# Design review: an antibody Fv against a DUF4325 domain protein

The binder covers a largely helical surface of a DUF4325 domain-containing protein from Alphaproteobacteria, where charged side chains lie among small and bulky nonpolar ones.

Target sequence: MVVRALDHVRQCYSSADGAVINHVLRDAFAQDSKVTLSFDGVVDIPSSFVNAALVPLLDEVSFDWLKSHLAVVDANRQIADMVRRCLGNASRTNAA

Starting Fv: VH: QVQLQESGPGLVKPSQTLSLTCSFSGFSFTTVFFQIGWIRQPSGKGLEWLAYIFSNGDARYNPSLKSRLTISKDTSKNQVSLKITSVTAADTAVYFCARYRHLSFDYWGQGTLVTVSS VL: DIQMTQSTSSLSASVGDRVTITCRASQRIDAFLAWYQQKPGKAVKLLIYYAFMLQSGVPSRFSGSGSGTDYTLTISSLQQEDFATYFCQQSRSRPLTFGQGTKLEIK

Computed backbone of the complex, before any changes:
Amino acid sequence: MVVRALDHVRQCYSSADGAVINHVLRDAFAQDSKVTLSFDGVVDIPSSFVNAALVPLLDEVSFDWLKSHLAVVDANRQIADMVRRCLGNASRTNAA
Amino acid sequence: QVQLQESGPGLVKPSQTLSLTCSFSGFSFTTVFFQIGWIRQPSGKGLEWLAYIFSNGDARYNPSLKSRLTISKDTSKNQVSLKITSVTAADTAVYFCARYRHLSFDYWGQGTLVTVSS
Amino acid sequence: DIQMTQSTSSLSASVGDRVTITCRASQRIDAFLAWYQQKPGKAVKLLIYYAFMLQSGVPSRFSGSGSGTDYTLTISSLQQEDFATYFCQQSRSRPLTFGQGTKLEIK
């Protein structure tokens, strides 16, 4: 299942924007074991967005599970680095 | 339709173990983004989260009570159970089970009163 | 732990009024907040999740807003069935914590 971020939010900026994407992703995972999140048309994202959209998933699944079931596509280097950094930080904190 | 129902002993003596069961229907507890949890409410007081359990059996507990709490599931019976050891009068409350989805408790049972008394 | 504060414990209003109920977190919770309605003898009902998302089956007169640490539940035109106790709950971090509640009473 493919979730295009800009189909659901006007921009990927606030934690409120992130909460919408988190909601859509959770519903997608209830339908399909693998989900693709597309950042097509998105130039950059701040940590506030990622911390609301993706990081809360780690309360419910391991980082290894998420890496194998969530694919991030159409992400430039800034977007990919931000996603990796926020999930990496949260994974180390939750493991403690 | 989603339903949850608590069952418990009503009355428990101090120092004993309180056992509660949540029976649920109307959803499958096999996906990774549902948890079932327990919340309690002492008379005239606020709500206190106790624990929730993931479909894979992993659990998270309120740290203030963690040493006394055990949450478990029986997927074949559509049940989740909570045990609280070494109870005191402070454990007297209405106990709710609820489904945790989208970082909120979207469906609750009606609650069951447990009184801890000699 | 994140403490949730509902500074008003009781609020009086009349049918047709606009009512606001506030909730403050001791730390930023970044929209990870839910609102619940509790009536005596009835199951607790989820109204709002993610601070502003309306739960299915909840009337549109309920809305949520806020950011950071300060959040508000609004009832745009109070109905007879809305007299109840309202709780906020944060889900930013464990332990999950609730406000102490705001009782909405007939004026």

One stretch of this surface comprises target S15, A16, A19, V20, N22, H23, R26, D27, F29 and A30. The other comprises A51, A52, P56, L57, D59, E60, V61 and W65. All lie in helices except V61, which is in a loop.

Binder residues are labelled heavy or light, and numbering is sequential along each chain rather than following an antibody scheme. Every structure and outcome here is computed, with nothing measured in a lab. Each trial is made from, and compared with, the best design so far, called the parent sequence. The starting Fv has no reliable predicted placement on the target.

## 1. Heavy F54->Y

Variant heavy F54->Y, in CDR-H2, is predicted to be affinity-lowering. The swap adds a hydroxyl to the aromatic ring, but neither version can be placed on the target with confidence, so no contacts explain the result. The starting Fv remains the parent sequence.

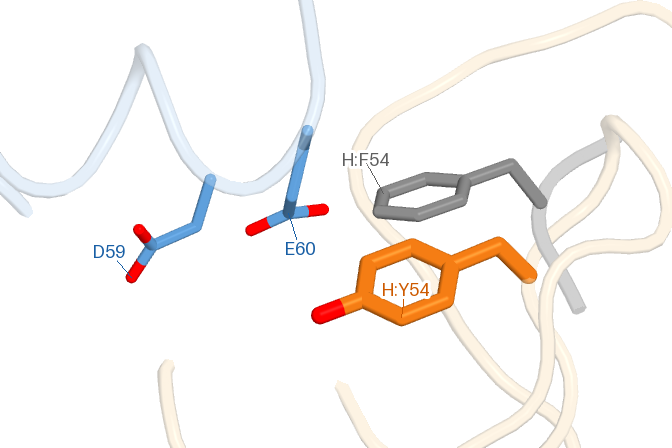
Heavy F54->Y beside target D59 and E60, with the old side chain in gray, the new one in orange and target residues in blue. The close-ups each come from a single predicted structure, whose polar contacts are dashed; the text follows the consensus of the predictions, so the two can differ.

## 2. Heavy F54->L

The heavy F54->L variant is expected to bind the target far better. A defined pose emerges, with heavy L54 resting against target E60. Since both phenylalanine and tyrosine leave the pose uncertain, a smaller, branched side chain may fit beside the glutamate where a ring does not. This variant becomes the parent sequence.

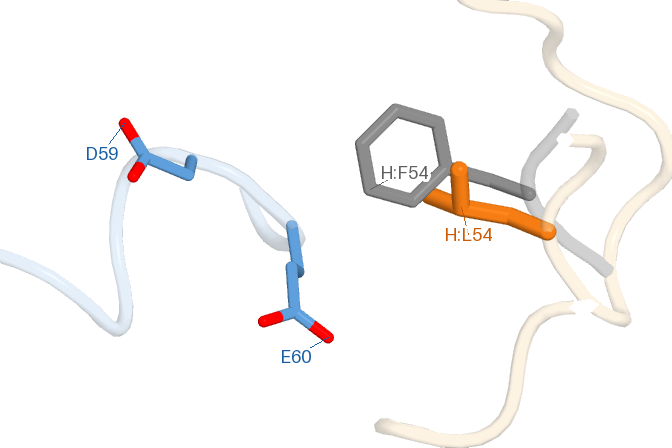
Heavy F54->L with target D59 and E60.

## 3. Heavy H102->T and heavy L103->E

Relative to the parent sequence, heavy H102->T and heavy L103->E in CDR-H3 make the Fv a far poorer predicted binder. In the parent, heavy H102 lies against target H23 and R26 and hydrogen-bonds to D27, while heavy L103 also meets R26. After the swaps, the pose is no longer dependable.

Threonine may be too short to replace the histidine, and glutamate, although opposite in charge to target R26, brings an acid toward a surface that already has several. The two effects cannot be separated, and neither swap is kept.

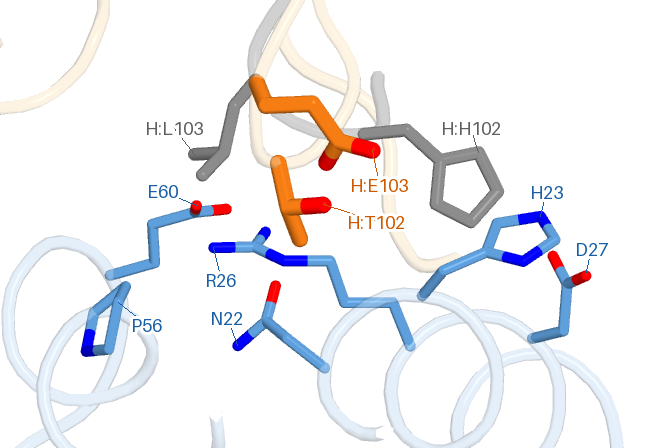
Heavy H102->T and L103->E laid onto the earlier pose, with target N22, H23, R26, D27, P56 and E60.

## 4. Light R94->Q

For the light R94->Q variant in CDR-L3, predicted affinity falls sharply. The arginine only grazes target D59, yet with glutamine the Fv has no trustworthy pose. So slight a contact does not explain so large a loss, though longer-range attraction to target D59 and E60 may contribute. Light R94 stays.

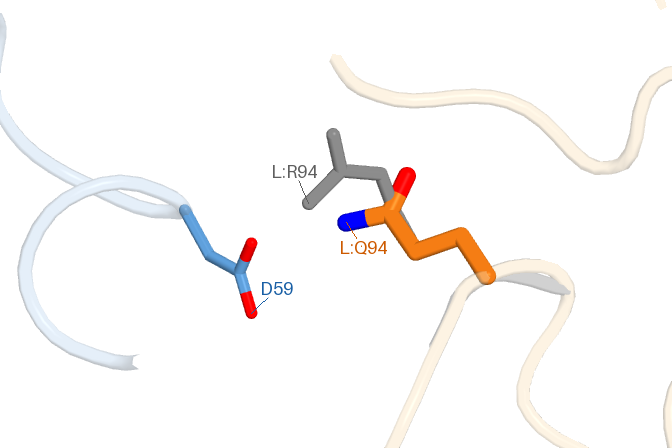
Light R94->Q laid onto the earlier pose, with target D59.

## 5. Heavy V32->I

With heavy V32->I in CDR-H1, computed affinity roughly matches that of the parent sequence. Valine contacts target W65, and the larger isoleucine also reaches F29 and V61. However, neighbouring heavy F33 loses its own contact with W65, which suggests that packing is redistributed with little net gain. The parent keeps valine.

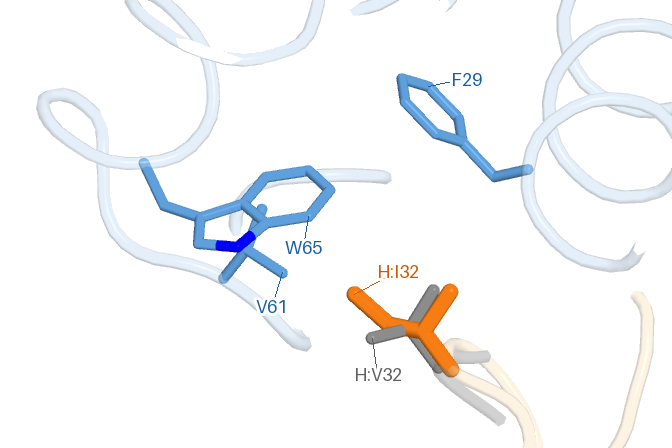
Heavy V32->I with target F29, V61 and W65.

## 6. Heavy F34->I

The binder with heavy F34->I in CDR-H1 is expected to bind more avidly than the parent sequence. Phenylalanine only brushes target A30, and isoleucine makes no lasting target contact. Elsewhere, heavy V32 gains contact with target V61, while light Y50 loses a hydrogen bond to target R26. These changes offer no clear explanation, and the benefit may come from how the loop settles. The swap is carried forward.

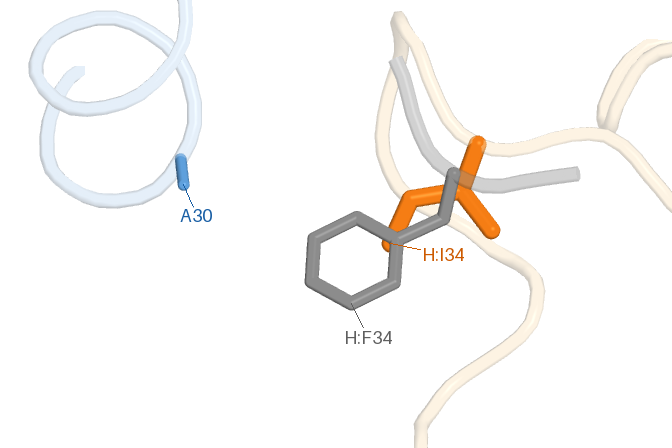
Heavy F34->I with target A30.

## 7. Heavy I36->V and light A31->V

The pairing of heavy I36->V in CDR-H1 and light A31->V in CDR-L1 is predicted to be affinity-enhancing. Heavy position 36 has no persistent target contact in either form. Light A31 has none either, but valine there reaches target S15 and A19. Meanwhile, heavy V32 loses contact with target V61.

Valine's extra methyl groups plausibly fill space over two small target residues, although the heavy swap could also help indirectly. Both join the parent sequence.

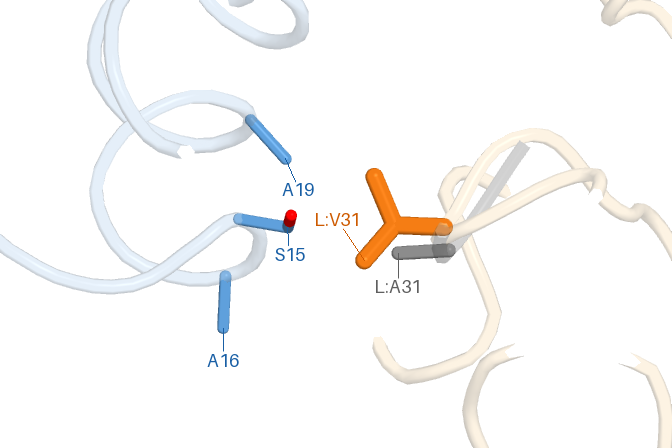
Light A31->V with target S15, A16 and A19.

## 8. Light F32->H and light M53->S

The variant with light F32->H in CDR-L1 and light M53->S in CDR-L2 is expected to bind worse. The pose shifts. Light F32 lies on target A52 and P56, whereas histidine meets A19 and H23 and hydrogen-bonds to the latter. Light M53 covers target V20 and H23, whereas serine holds no steady contact.

Heavy R101 also loses its salt bridge to target D27, heavy H102 its packing with H23, and heavy F33 its packing with W65. New contacts form from heavy V32 to target V61 and light D30 to A16, along with a hydrogen bond from heavy R60 to the D59 backbone. These apparently do not make up for the lost nonpolar coverage and charge pair. Both swaps are dropped.

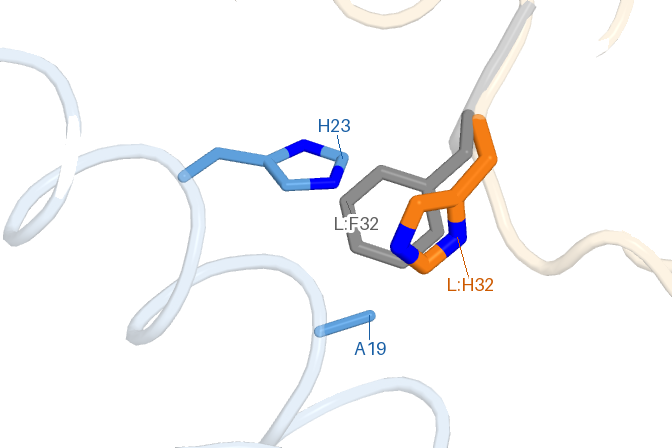
Light F32->H with target A19 and H23, the old binder laid onto the new pose.

## 9. Heavy F33->M and light Y49->L

Relative to the parent sequence, heavy F33->M in CDR-H1 and light Y49->L in the framework make the Fv a better predicted binder. Heavy F33 contacts target R26, F29, L57, E60, V61 and W65, and methionine retains R26, F29, L57 and V61. Light Y49 rests on target H23, which leucine only skims. Heavy Q35 also loses a hydrogen bond to target E60.

The prediction thus improves while contacts are shed. Flexible methionine may fit the nonpolar patch more comfortably than a rigid ring, but neither swap can be credited alone. Both are carried forward.

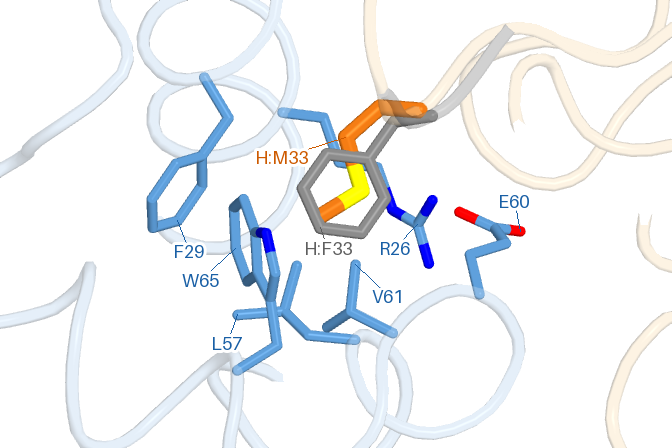
Heavy F33->M with target R26, F29, L57, E60, V61 and W65.

## 10. Light L49->T

For the light L49->T variant, predicted affinity stays about level. The marginal contact with target H23 disappears, and light Y50 gains packing against target N22. Leucine at this framework position seems to contribute little directly. The parent sequence is unchanged.

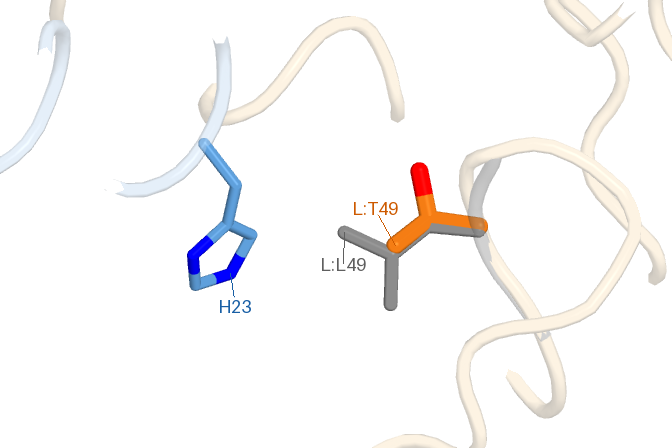
Light L49->T with target H23.

## 11. Light V31->N and light Y50->H

With light V31->N and the CDR-L2 swap light Y50->H, computed affinity decreases relative to the parent sequence. Asparagine contacts target A16 in place of valine's S15 and A19. Histidine keeps tyrosine's packing with target A19 and H23 but lacks its hydrogen bond to N22.

Light F52 also loses target A19, while light D30 gains S15. Heavy Q35 trades packing with target E60 for a hydrogen bond, and heavy H102 gains one to H23. Thinner nonpolar cover over target A19 may outweigh these new polar contacts, though either swap could be responsible. Neither is kept.

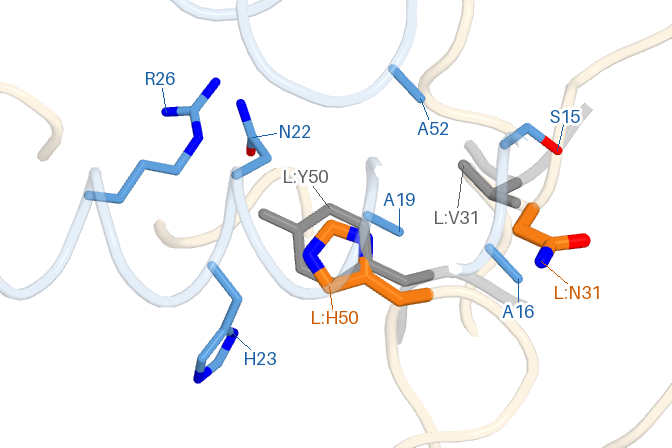
Light V31->N and Y50->H with target S15, A16, A19, N22, H23, R26 and A52.

## 12. Heavy T31->L and light V31->D

The binder with heavy T31->L in CDR-H1 and light V31->D is expected to bind far less avidly than the parent sequence. Heavy position 31 only grazes target A30 in either form. On the light chain, aspartate replaces valine's packing against target S15 and A19 with a hydrogen bond to S15, and light R94 gains a salt bridge to target D59.

The cost of stripping water from a carboxylate beside target A19 is a plausible cause, although the heavy swap cannot be excluded. Both are dropped.

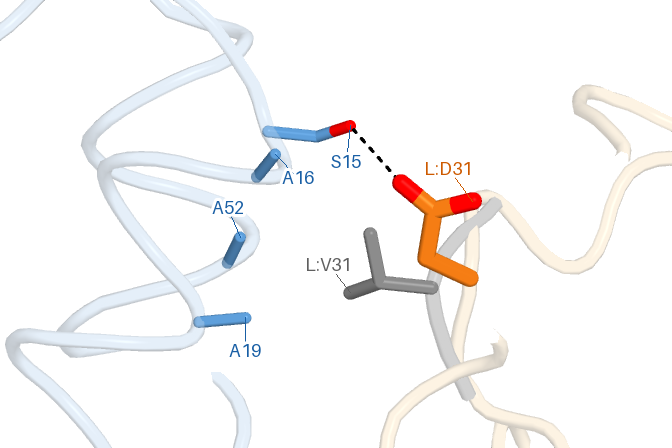
Light V31->D with target S15, A16, A19 and A52.

## 13. Heavy H102->L

Variant heavy H102->L is predicted to be strongly affinity-lowering. Leucine preserves the packing with target H23 and R26 but cannot hydrogen-bond to D27. Heavy M33 also loses contact with target R26, and light V31 with A19. This single swap suggests that histidine's polar ring helps position the wider interface in a way that nonpolar bulk does not. Heavy H102 stays.

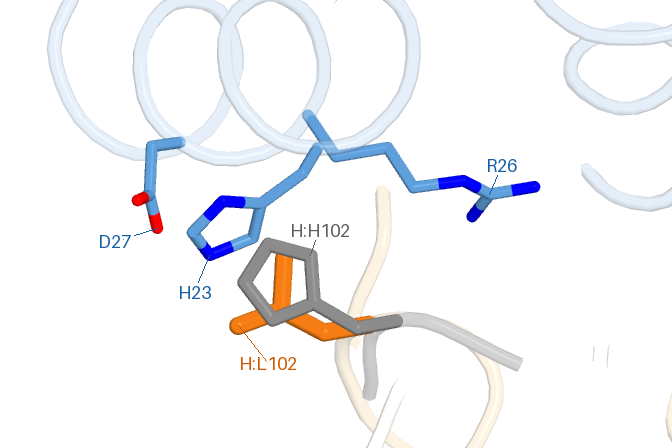
Heavy H102->L with target H23, R26 and D27.

## 14. Heavy H102->F and light V31->A

The variant with heavy H102->F and light V31->A is expected to bind worse. Phenylalanine lies against target H23, R26 and D27 without histidine's hydrogen bond, and alanine scarcely reaches target S15 and A19, which valine covers. The loss is smaller than with heavy H102->L, so a flat ring may be the closer substitute for histidine. Each swap's share remains unresolved, and neither is kept.

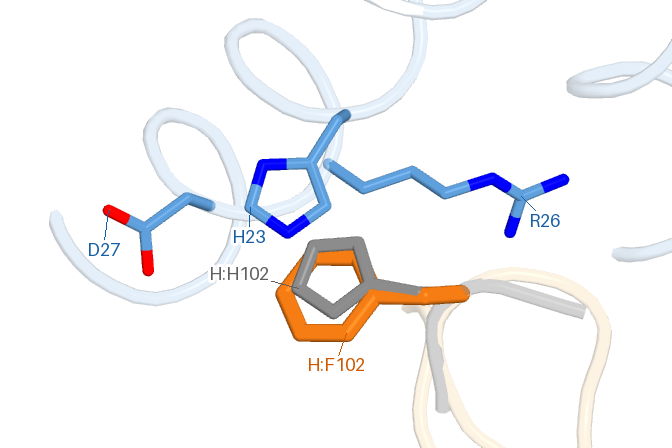
Heavy H102->F with target H23, R26 and D27.

## 15. Heavy V32->I and light Y50->N

Relative to the parent sequence, heavy V32->I and light Y50->N leave the Fv a roughly equivalent predicted binder. Isoleucine keeps target W65 and trades F29 for V61, which heavy M33 loses. Asparagine keeps target A19 but gives up tyrosine's packing with H23 and hydrogen bond to N22. Light V31 also loses target A19.

Since heavy V32->I is about neutral on an earlier parent, the tyrosine's ring and hydrogen bond appear dispensable, though the swaps could offset each other. The parent sequence stands.

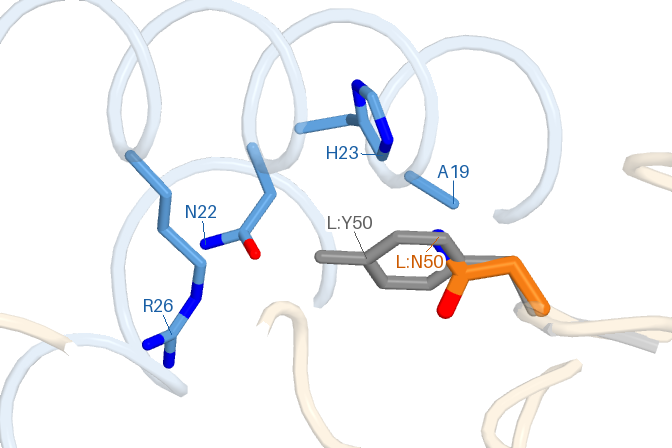
Light Y50->N with target A19, N22, H23 and R26.

## 16. Heavy L103->H

For the heavy L103->H variant, predicted affinity falls. Histidine keeps leucine's packing against target R26 and adds a hydrogen bond to it, while light V31 loses target A19. The new bond may not repay the cost of burying a polar ring, or the ring may nudge the interface out of alignment. Leucine stays.

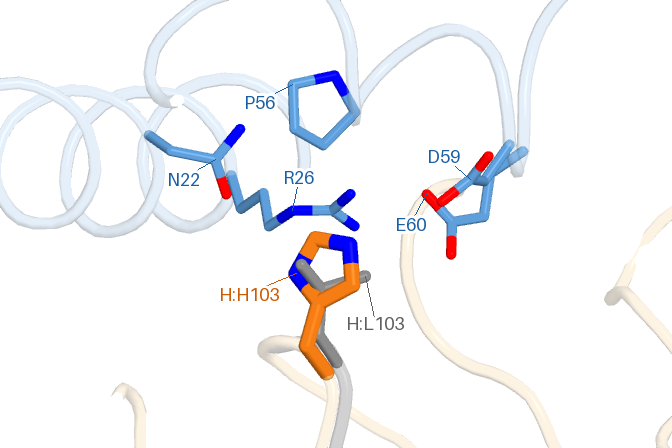
Heavy L103->H with target N22, R26, P56, D59 and E60.

## The resulting design

The best design overall comes from trial 9 and carries heavy F33->M, F34->I, I36->V and F54->L with light A31->V and Y49->L. It is predicted to bind far better than the starting Fv, through a confidently modelled interface.

Final Fv: VH: QVQLQESGPGLVKPSQTLSLTCSFSGFSFTTVMIQVGWIRQPSGKGLEWLAYILSNGDARYNPSLKSRLTISKDTSKNQVSLKITSVTAADTAVYFCARYRHLSFDYWGQGTLVTVSS VL: DIQMTQSTSSLSASVGDRVTITCRASQRIDVFLAWYQQKPGKAVKLLILYAFMLQSGVPSRFSGSGSGTDYTLTISSLQQEDFATYFCQQSRSRPLTFGQGTKLEIK

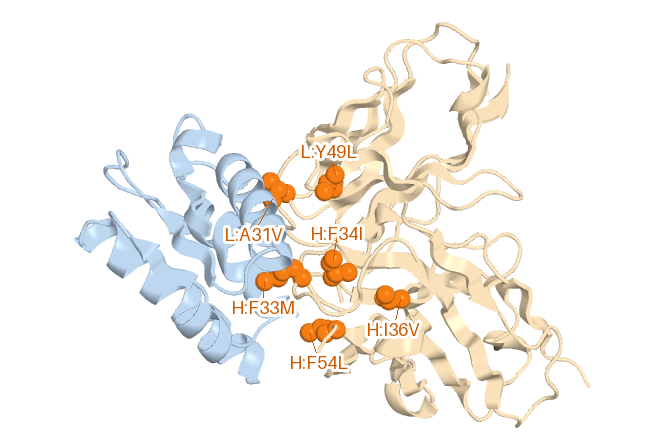
The whole final complex, with the target in pale blue, the binder in pale orange and side chains that differ from the start as orange spheres.

## What this target wants from a binder

Around target H23, R26 and D27, the predictions favor a mix of polar pairing and packing from CDR-H3. Heavy R101 supplies a salt bridge to D27, heavy H102 a ring that both packs and hydrogen-bonds, and heavy L103 an aliphatic surface against R26.

Over target F29, L57, V61 and W65, they favor nonpolar side chains: valine or isoleucine at heavy 32, and methionine at heavy 33, the latter supported only as part of a pair. Heavy Q35 and L54 meet target E60, and leucine at heavy 54 gives the clearest single gain. Isoleucine is preferred to phenylalanine at heavy 34, and arginine to glutamine at light 94, despite little direct contact.

The light chain covers target S15, A16, A19, V20 and H23 with nonpolar light V31, F52 and M53, while light F32 lies on target A52 and P56. Light 49 tolerates threonine, and light 50 appears to tolerate asparagine.

The predictions argue against phenylalanine or tyrosine at heavy 54, replacing heavy H102 or light R94, and polar residues at heavy 103. On the evidence of paired swaps, they also disfavor making light 31, 32 or 53 more polar. Across this surface, they generally favor keeping well-fitted nonpolar packing over exchanging it for a new hydrogen bond.